Researcher: The target is a cupin domain-containing protein from Pseudomonadota, possibly a single domain of it: MVTFPPNGYTPAHRHPGSVNAVVLEGTVRSQMEGGPPTAYTVGQTWFEAPRALHMFAENPDPVHPAKLLATFVADTNCGPLMLPPDEN

The starting binder is an antibody Fv, with heavy and light chains: VH: QVQLVQSGAEVKKPGASVKVSCRASGYTITESGISWVRQAPGQGLEWMGWIRPISGSTDYSQKLQGRVTMTTDTSTNTVYMELRTLQSDDTAVYYCARDSRGSIFTFTDDGMHVWGQGTTVTVSS VL: DVVMTQSPLSLPVTLGQPASISCRSSQSLVDIDGYTLLNWFQQGPGQSPRRLIYKVSNRSSGVPDRFSGSGSGTDFTLKISRVEAEDVGVYYCMQDLHSPYTFGGGTKVEIK

Structure prediction before any mutation:
């Protein structure tokens, strides 16, 4: 489970496998490369293909935290689950 | 050698606006946030707000809400702070600073809380 | 707004002696993950601020180990174990948990 403090965010990153994210609490604003920034509320999901660039995820609320459940599907021994955006 | 380089000093009349630039070198401006902090002569530090260049999200101090706008130009690796309706008590040195506050993870430690050299803005009639 | 109160406002010190600066916040600075978001900055004459300490006690890169931070909840302390001439300037505590982020009023450290 991933918790975003108020105004919390991720930098740009990739994953070695696929990710399905579902918002559990609050709102998460997220953008994949090639798509628009999109606000997701409780019960809404997005998908990240293997090694796709996740531009950012952020909690736009300055007061309340947000939470999501990220489900990873990756090969055994794939190394770190969070990769730099310029990884090749 | 992460650096933030700001535009030069400005003299303004009350009621005018000022736009201060903050250009990053040694990293890409979208990798972290930028805070703006000002310091009136002989006074302490006052946080004005931040911008997250990658998303365009901002948070402005309520004291300045409605008068301040922060923007990004990724093509020049630059953040701007515009303060409108200037008064004499806006006379200050204005700093930009790299601000990774709120990031839930990071890949590097470089450039954390790097500050620009400051821009003196004088508002006088 | 979170009020950050520093004492003393002026701190004349003798070279080689210890110095201590107090900072008190009007609210808890503990975040959702249990970290305490209290920072210390140093500003030399005519210079930009520089961060010394983050999250209460972590020294920033390049900061000498004579600087240390401590505290919890709402009460925090910056200590200089042996003051050197280069340590003159104004020291600010700062919280970055609750928007708007706020600084203490500053403590001017001078060599007497």
């Amino acid at each position: 489970m991933v918790t975003f403090p108020p105004n919390g965010y991720t930098p740009a990153h990739r994953h070695p496998g696929s990710v399905n994210a579902v918002v559990l609490e609050g709102t998460v604003r997220s953008q994949m490369e090639g798509g628009p920034p999109t606000a997701y509320t409780v019960g809404q999901t997005w998908f990240e293909a293997p090694r796709a660039l996740h531009m950012f995820a952020e909690n736009p609320d300055p007061v309340h935290p947000a939470k999501l459940l990220a489900t990873f599907v990756a090969d055994t021994n794939c190394g770190p689950l969070m990769l730099p955006p310029d990884e090749n | 050698q992460v650096q933030l380089v700001q535009s030069g000093a400005e003299v303004k009349k009350p009621g005018a606006s000022v736009k201060v630039s903050c250009r990053a070198s040694g990293y890409t401006i979208t990798e972290s946030g930028i805070s703006w902090v000002r310091q009136a002569p002989g006074q302490g530090l006052e946080w004005m707000g931040w911008i997250r260049p990658i998303s365009g999200s901002t948070d402005y101090s309520q004291k300045l809400q409605g008068r301040v706008t922060m923007t990004t130009d990724t093509s020049t690796n630059t953040v701007y702070m515009e303060l409108r309706t200037l008064q004499s008590d806006d006379t200050a040195v204005y700093y930009c600073a790299r601000d990774s506050r709120g990031s839930i993870f990071t890949f590097t430690d470089d450039g954390m809380h790097v500050w620009g050299q400051g821009t003196t803005v004088t508002v006088s009639s | 707004d979170v009020v950050m109160t520093q004492s003393p406002l002026s701190l004349p010190v003798t070279l080689g002696q210890p110095a201590s600066i107090s900072c008190r916040s009007s609210q808890s600075l503990v975040d959702i993950d249990g970290y305490t978001l209290l920072n210390w900055f140093q500003q030399g004459p005519g210079q930009s601020p520089r961060r010394l300490i983050y999250k209460v006690s972590n020294r920033s890169s390049g900061v000498p180990d004579r600087f240390s931070g401590s505290g919890s909840g709402t009460d925090f302390t910056l200590k200089i174990s042996r003051v050197e001439a280069e340590d003159v300037g104004v020291y600010y505590c700062m919280q970055d948990l609750h928007s708007p982020y706020t600084f203490g009023g500053g403590t001017k450290v001078e060599i007497k």

Where does it sit?

Modeller: Heavy CDR-H3 lies along the target's loop around Tyr9 and reaches Met82 to Pro84. Heavy CDR-H2 meets the target's Asn7, Tyr9, Met55, Phe56 and Glu58, while light CDR-L1 rests on its Pro5 and Pro65. Numbering is sequential along each chain. All structures and binding effects here are predictions from modelled interfaces, not measurements.

Researcher: Is light I32V deleterious to binding?

Modeller: No, it is predicted to be neutral. Valine is a carbon shorter but packs against the target's Pro5 and Pro65 as isoleucine does, so that carbon seems dispensable. The starting design remains the running best.

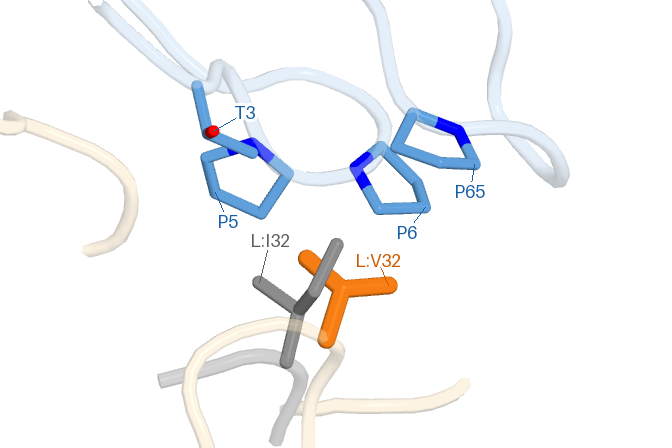
Light I32V near the target's Pro5 and Pro65, with the old side chain gray, the new one orange and target residues blue. Throughout, dashed lines are the polar contacts of just the one model drawn; the description keeps to bonds found in a majority of the models.

Researcher: Does heavy S55T+S57Y+G102T help or harm?

Modeller: It harms predicted binding badly and is dropped. Originally both serines hydrogen-bond to the target's Glu58, and heavy Gly102 pairs backbone to backbone with its Tyr9. The variant has no reliable placement. Added bulk may crowd these close contacts, but no single edit can be blamed.

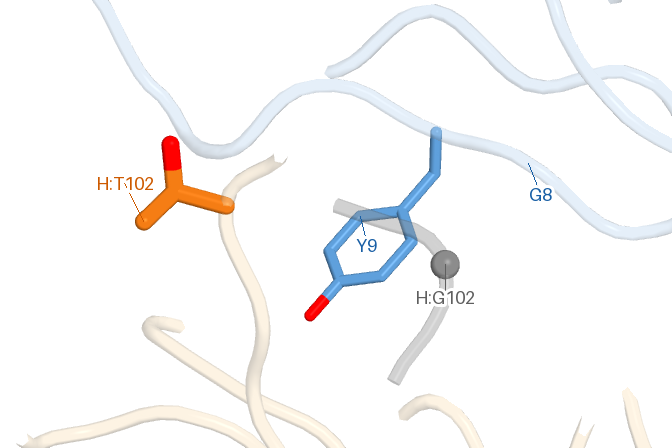
Heavy G102T near the target's Gly8 and Tyr9, with the variant laid onto the earlier pose.

Researcher: Does heavy I104P make a better or a worse binder?

Modeller: A far worse one, by prediction. Heavy Ile104 packs against the target's Phe4 and Thr10 and shares a backbone hydrogen bond with Tyr9. With proline, no convincing pose emerges. Proline lacks an amide hydrogen and restricts the backbone, which probably disrupts that pairing. Isoleucine stays.

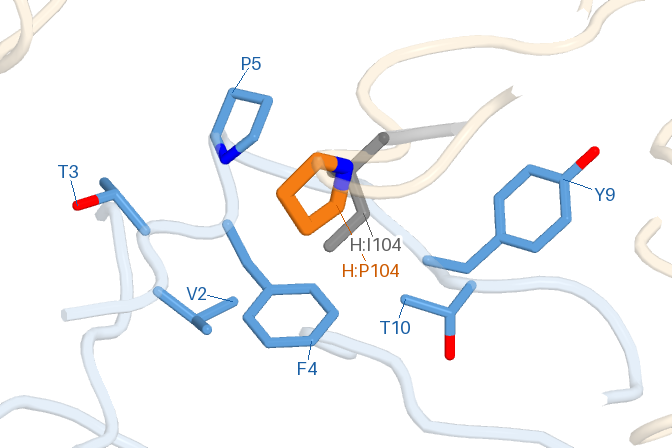
Heavy I104P near the target's Phe4, Tyr9 and Thr10.

Researcher: Is binding preserved, improved or reduced after heavy E31S?

Modeller: Preserved, in the model. Glutamate and serine alike only graze the target's Pro11, so this CDR-H1 charge appears to matter little. The edit is not kept.

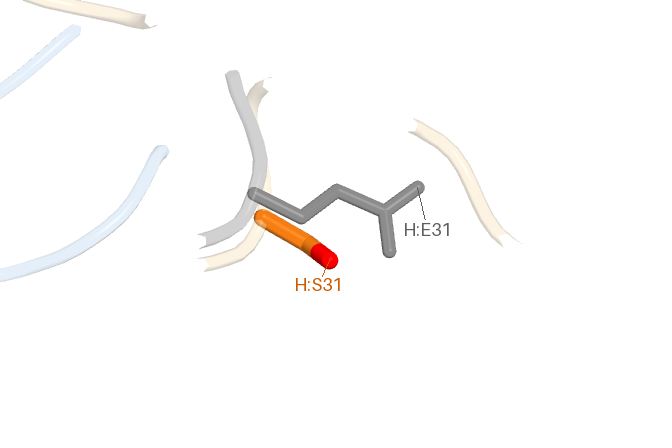
Heavy E31S, with no target residue near enough to draw.

Researcher: Is heavy R101S+S103G+I104G deleterious?

Modeller: Yes, it is predicted to be, and is discarded. Heavy position 101 only brushes the target's Tyr9 either way. The glycines give up heavy Ser103's packing on Tyr9 and all of heavy Ile104's contacts. Heavy Gly102 loses its backbone bond and heavy Phe105 leaves the target's Thr10 and Pro11, although heavy Asp59 gains a hydrogen bond to Asn7. A floppier loop is a plausible cause, though the edits are not separated here.

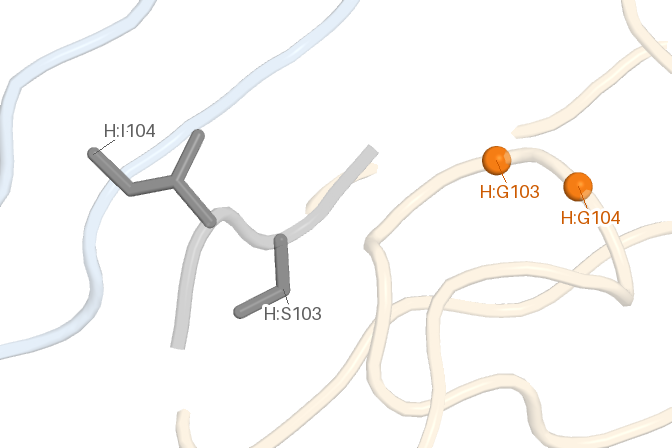
Heavy I104G and S103G, with the old binder laid onto the new pose and no target residue near enough to draw.

Researcher: Tell me plainly whether heavy E31K helps or harms.

Modeller: Neither, really, in the prediction. Lysine adds only glancing contact with the target's Tyr9 and Asp86 to that with Pro11. Negative, neutral and positive side chains fare alike at this edge, and the running best stands.

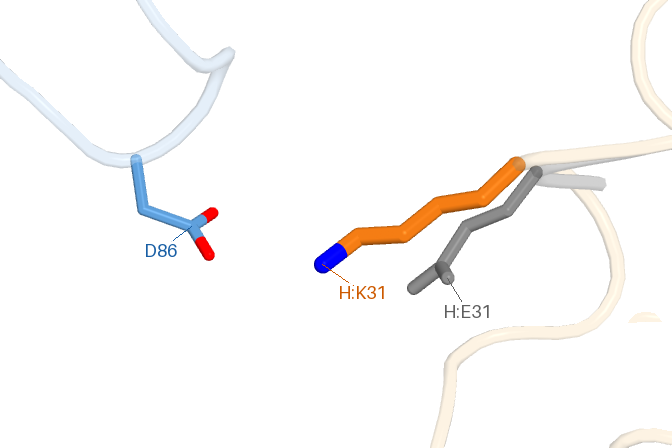
Heavy E31K near the target's Asp86.

Researcher: Is the binder better or worse with light I32F?

Modeller: Neither; predicted binding stays comparable. Phenylalanine keeps the packing on the target's Pro65 but loses Pro5. The spot seems to accept hydrophobic residues of various sizes without rewarding bulk, so the edit is set aside.

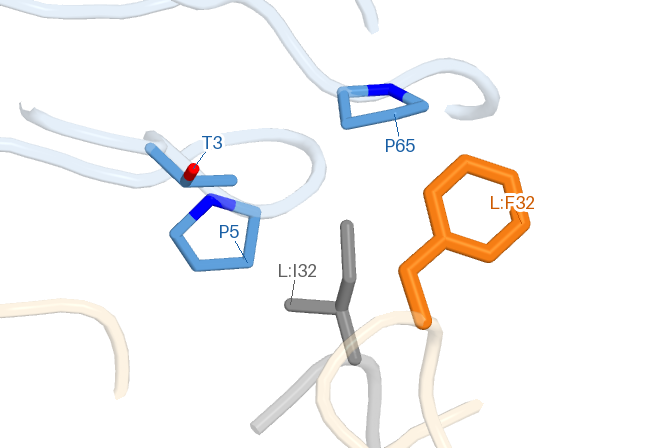
Light I32F near the target's Thr3, Pro5 and Pro65.

Researcher: Does heavy I54A+S57L+R101D preserve, improve or reduce binding?

Modeller: It reduces predicted binding and is not adopted. Heavy Ala54 still touches the target's Phe56 but no longer reaches Met55. Heavy Leu57 lies against Glu58 and Pro60, replacing serine's hydrogen bond with a greasy contact beside a charge. Heavy Asp101, like arginine, hardly meets Tyr9. The CDR-H2 losses could explain the result, but neither is isolated.

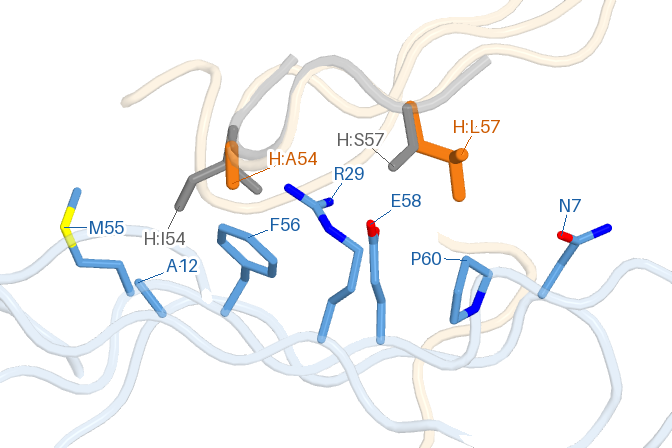
Heavy I54A and S57L near the target's Met55, Phe56, Glu58 and Pro60.

Researcher: Is heavy I54M+S55Q+S57D deleterious?

Modeller: Yes, severely so in the model, and it is rejected. The original residues cover the target's Met55 and Phe56 and hydrogen-bond to Glu58; the variant finds no dependable pose. Aspartate could repel Glu58 and the longer side chains may fit poorly, but both are inferences.

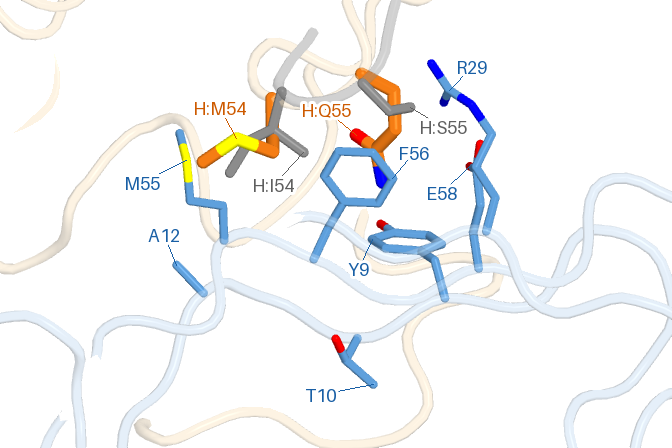
Heavy S55Q and I54M near the target's Met55, Phe56 and Glu58.

Researcher: Does heavy G102S help or harm?

Modeller: It harms predicted binding. Serine only skims the target's Tyr9, Thr10 and Pro11. The backbone bonds from heavy positions 102 and 104 to Tyr9 vanish, along with heavy Ser103's packing there and heavy Phe105's on His13. New hydrogen bonds from heavy Asp59 and light Tyr101 to the target's Asn7 do not compensate. Glycine stays; its size or backbone freedom probably lets the loops pair, which also fits the trial containing heavy G102T.

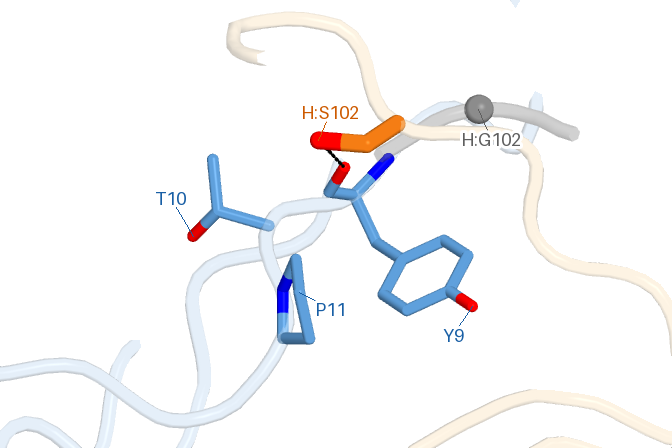
Heavy G102S near the target's Tyr9, Thr10 and Pro11, with the old binder laid onto the new pose.

Researcher: Would heavy R52N give a better or a worse binder?

Modeller: A worse one, as computed. Arginine hydrogen-bonds to the backbone of the target's Asn7, packs on Tyr9 and forms a salt bridge with Glu58. Short, uncharged asparagine retains only the packing. Heavy Gly33 and Trp50 gain contacts with Tyr9, but these apparently cannot replace arginine's reach and charge, so arginine remains.

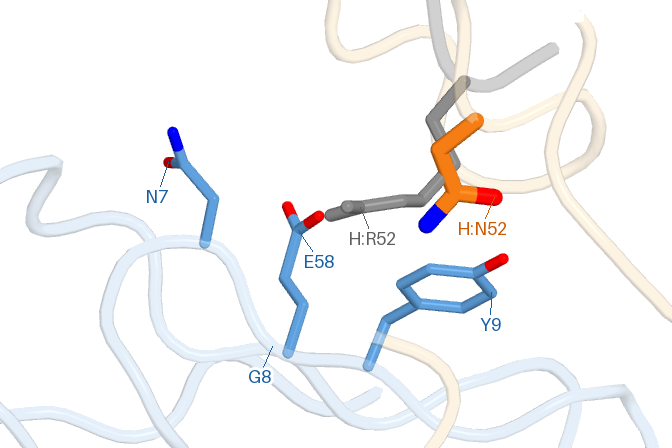
Heavy R52N near the target's Asn7, Tyr9 and Glu58.

Researcher: Is binding preserved, improved or reduced with heavy R101S alone?

Modeller: Improved, by prediction, making this the running best. Both residues make only faint contact with the target's Tyr9, so the contacts do not explain the gain. It does suggest that the glycines were the problem in the earlier trial containing this edit.

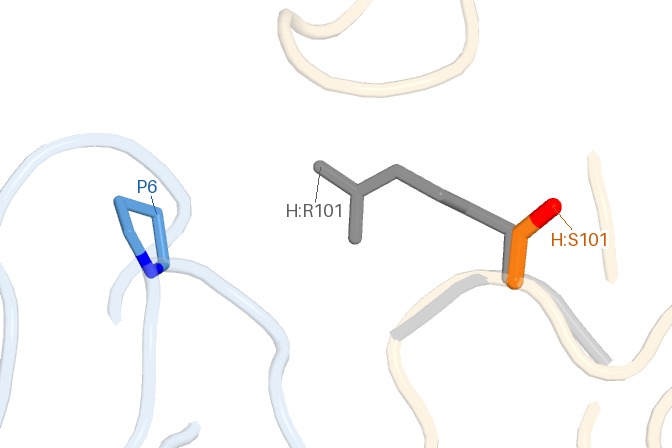
Heavy R101S near the target's Pro6.

Researcher: On that design, is heavy S55R+D59S+S103V deleterious?

Modeller: Yes, predicted binding falls, and the edits are dropped. Heavy Arg55 keeps contact with the target's Phe56 and trades a hydrogen bond to Glu58 for a salt bridge, but approaches the like-charged Arg29. Heavy Ser59 gives up a faint contact with Asn7, while heavy Val103 still packs on Tyr9. Heavy Gly33 gains a backbone bond to Tyr9, but heavy Trp50 loses Asn7, heavy Ser57 loses Glu58 and light Ile32 loses Pro5. Repulsion may contribute, though the blame cannot be divided.

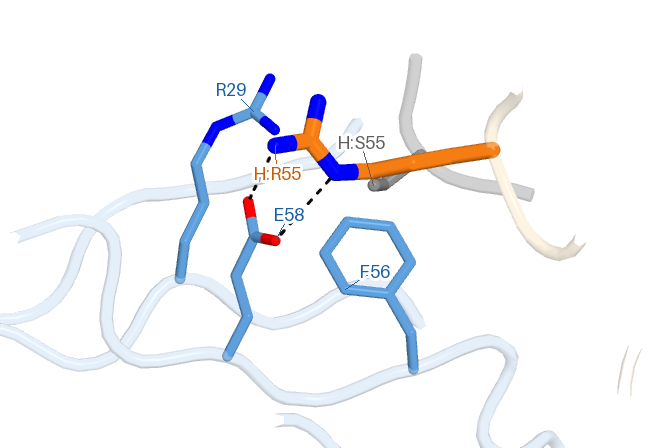
Heavy S55R near the target's Arg29, Phe56 and Glu58.

Researcher: Tell me whether heavy G33N helps or harms.

Modeller: It helps predicted binding and joins heavy R101S in the running best. Glycine scarcely reaches the target's Tyr9, whereas asparagine packs against it, probably filling spare room beside the ring.

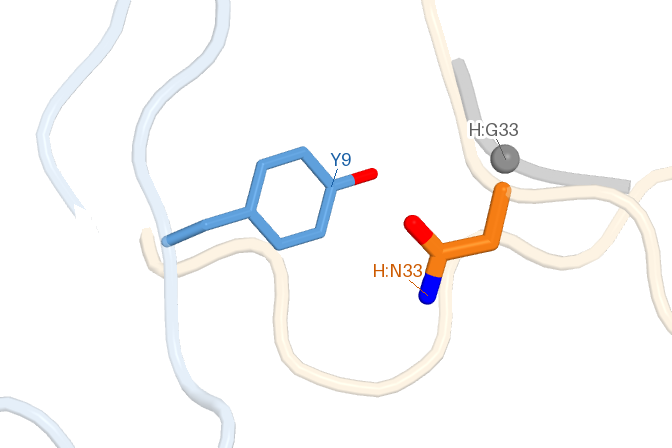
Heavy G33N beside the target's Tyr9.

Researcher: Does heavy T106P leave a better or a worse binder?

Modeller: Neither; it is predicted to be comparable and is not kept. Neither residue holds a lasting contact with the target. Neighbouring heavy Phe107 loses its packing on the target's His13, Met82 and Leu83, and the contacts leave unclear why that costs so little.

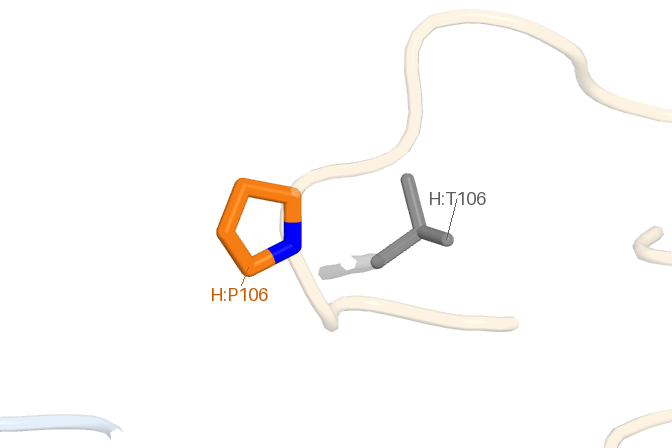
Heavy T106P, with no target residue near enough to draw.

Researcher: Is binding preserved, improved or reduced by heavy S32Q+I54S+F105R?

Modeller: Sharply reduced, in the model, so the running best stands. Heavy position 32 remains marginal to the target's Tyr9. Heavy Ser54 merely grazes Met55 and Phe56, where isoleucine packs. Heavy Arg105 keeps phenylalanine's contacts with Thr10 and Met82 but loses Pro11 and His13. Heavy Asn33 gains a backbone bond to Tyr9, and light Ile32 leaves Thr3. Putting polar residues on largely nonpolar patches probably hurts, though neither substitution is tested alone.

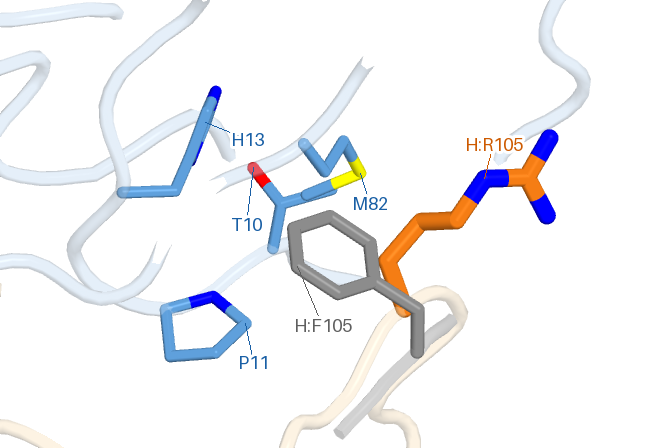
Heavy F105R near the target's Thr10, Pro11, His13 and Met82.

Researcher: Is light I32V+D33L+S60D deleterious?

Modeller: No, it is predicted to be advantageous and becomes the running best. Light Val32 packs on the target's Pro5 as well as Thr3 and Pro65, which isoleucine touches in the preceding design. Light Asp33 has no stable contact, whereas leucine packs on Thr3 and Pro5. Light position 60 stays off the interface. Since valine alone is neutral on the starting design, leucine's hydrophobic contact is a plausible source of the gain, but it is not isolated.

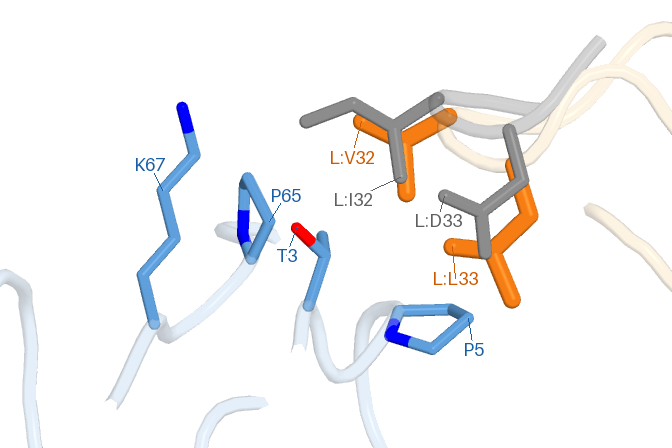
Light I32V and D33L near the target's Thr3, Pro5 and Pro65.

Researcher: Which design is best overall?

Modeller: The one carrying heavy G33N+R101S and light I32V+D33L+S60D. It has a confidently modelled interface and is predicted to bind far better than the start: VH: QVQLVQSGAEVKKPGASVKVSCRASGYTITESNISWVRQAPGQGLEWMGWIRPISGSTDYSQKLQGRVTMTTDTSTNTVYMELRTLQSDDTAVYYCARDSSGSIFTFTDDGMHVWGQGTTVTVSS VL: DVVMTQSPLSLPVTLGQPASISCRSSQSLVDVLGYTLLNWFQQGPGQSPRRLIYKVSNRDSGVPDRFSGSGSGTDFTLKISRVEAEDVGVYYCMQDLHSPYTFGGGTKVEIK

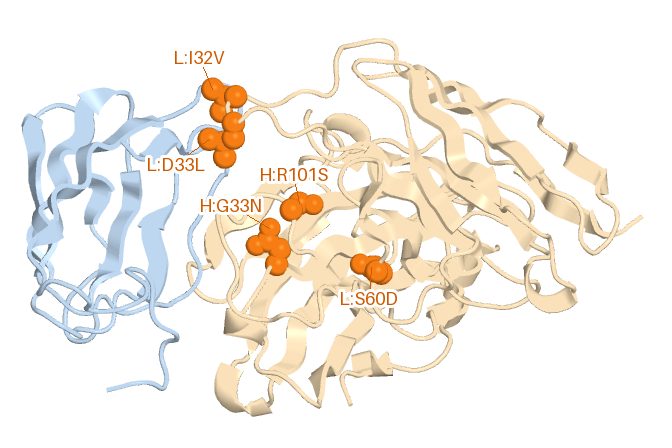
The final complex, with the target pale blue, the binder pale orange and side chains that differ from the start as orange spheres.

Researcher: What does this target want from a binder?

Modeller: The predictions favor a close fit around the target's Tyr9: backbone pairing through heavy Gly102 and Ile104, with heavy Asn33 and Ser103 packed alongside. They favor long, positive heavy Arg52 spanning the target's Asn7 and Glu58, and small hydrogen-bonding residues at heavy 55 and 57, although those serines change only in combinations.

The favored design also covers nonpolar surface: heavy Ile54 on the target's Met55 and Phe56, aromatic heavy Phe105 and Phe107 around His13 and Met82, and aliphatic light Val32 and Leu33 on Thr3 and Pro5. Serine is preferred to arginine at heavy 101, while heavy 31 is tolerant.

The predictions argue against a side chain at heavy 102, proline at heavy 104 and asparagine at heavy 52. More tentatively, they discourage stripping heavy 103 and 104 to glycine, polar replacements at heavy 54 and 105, bulk or negative charge beside the target's Glu58, and positive charge near its Arg29.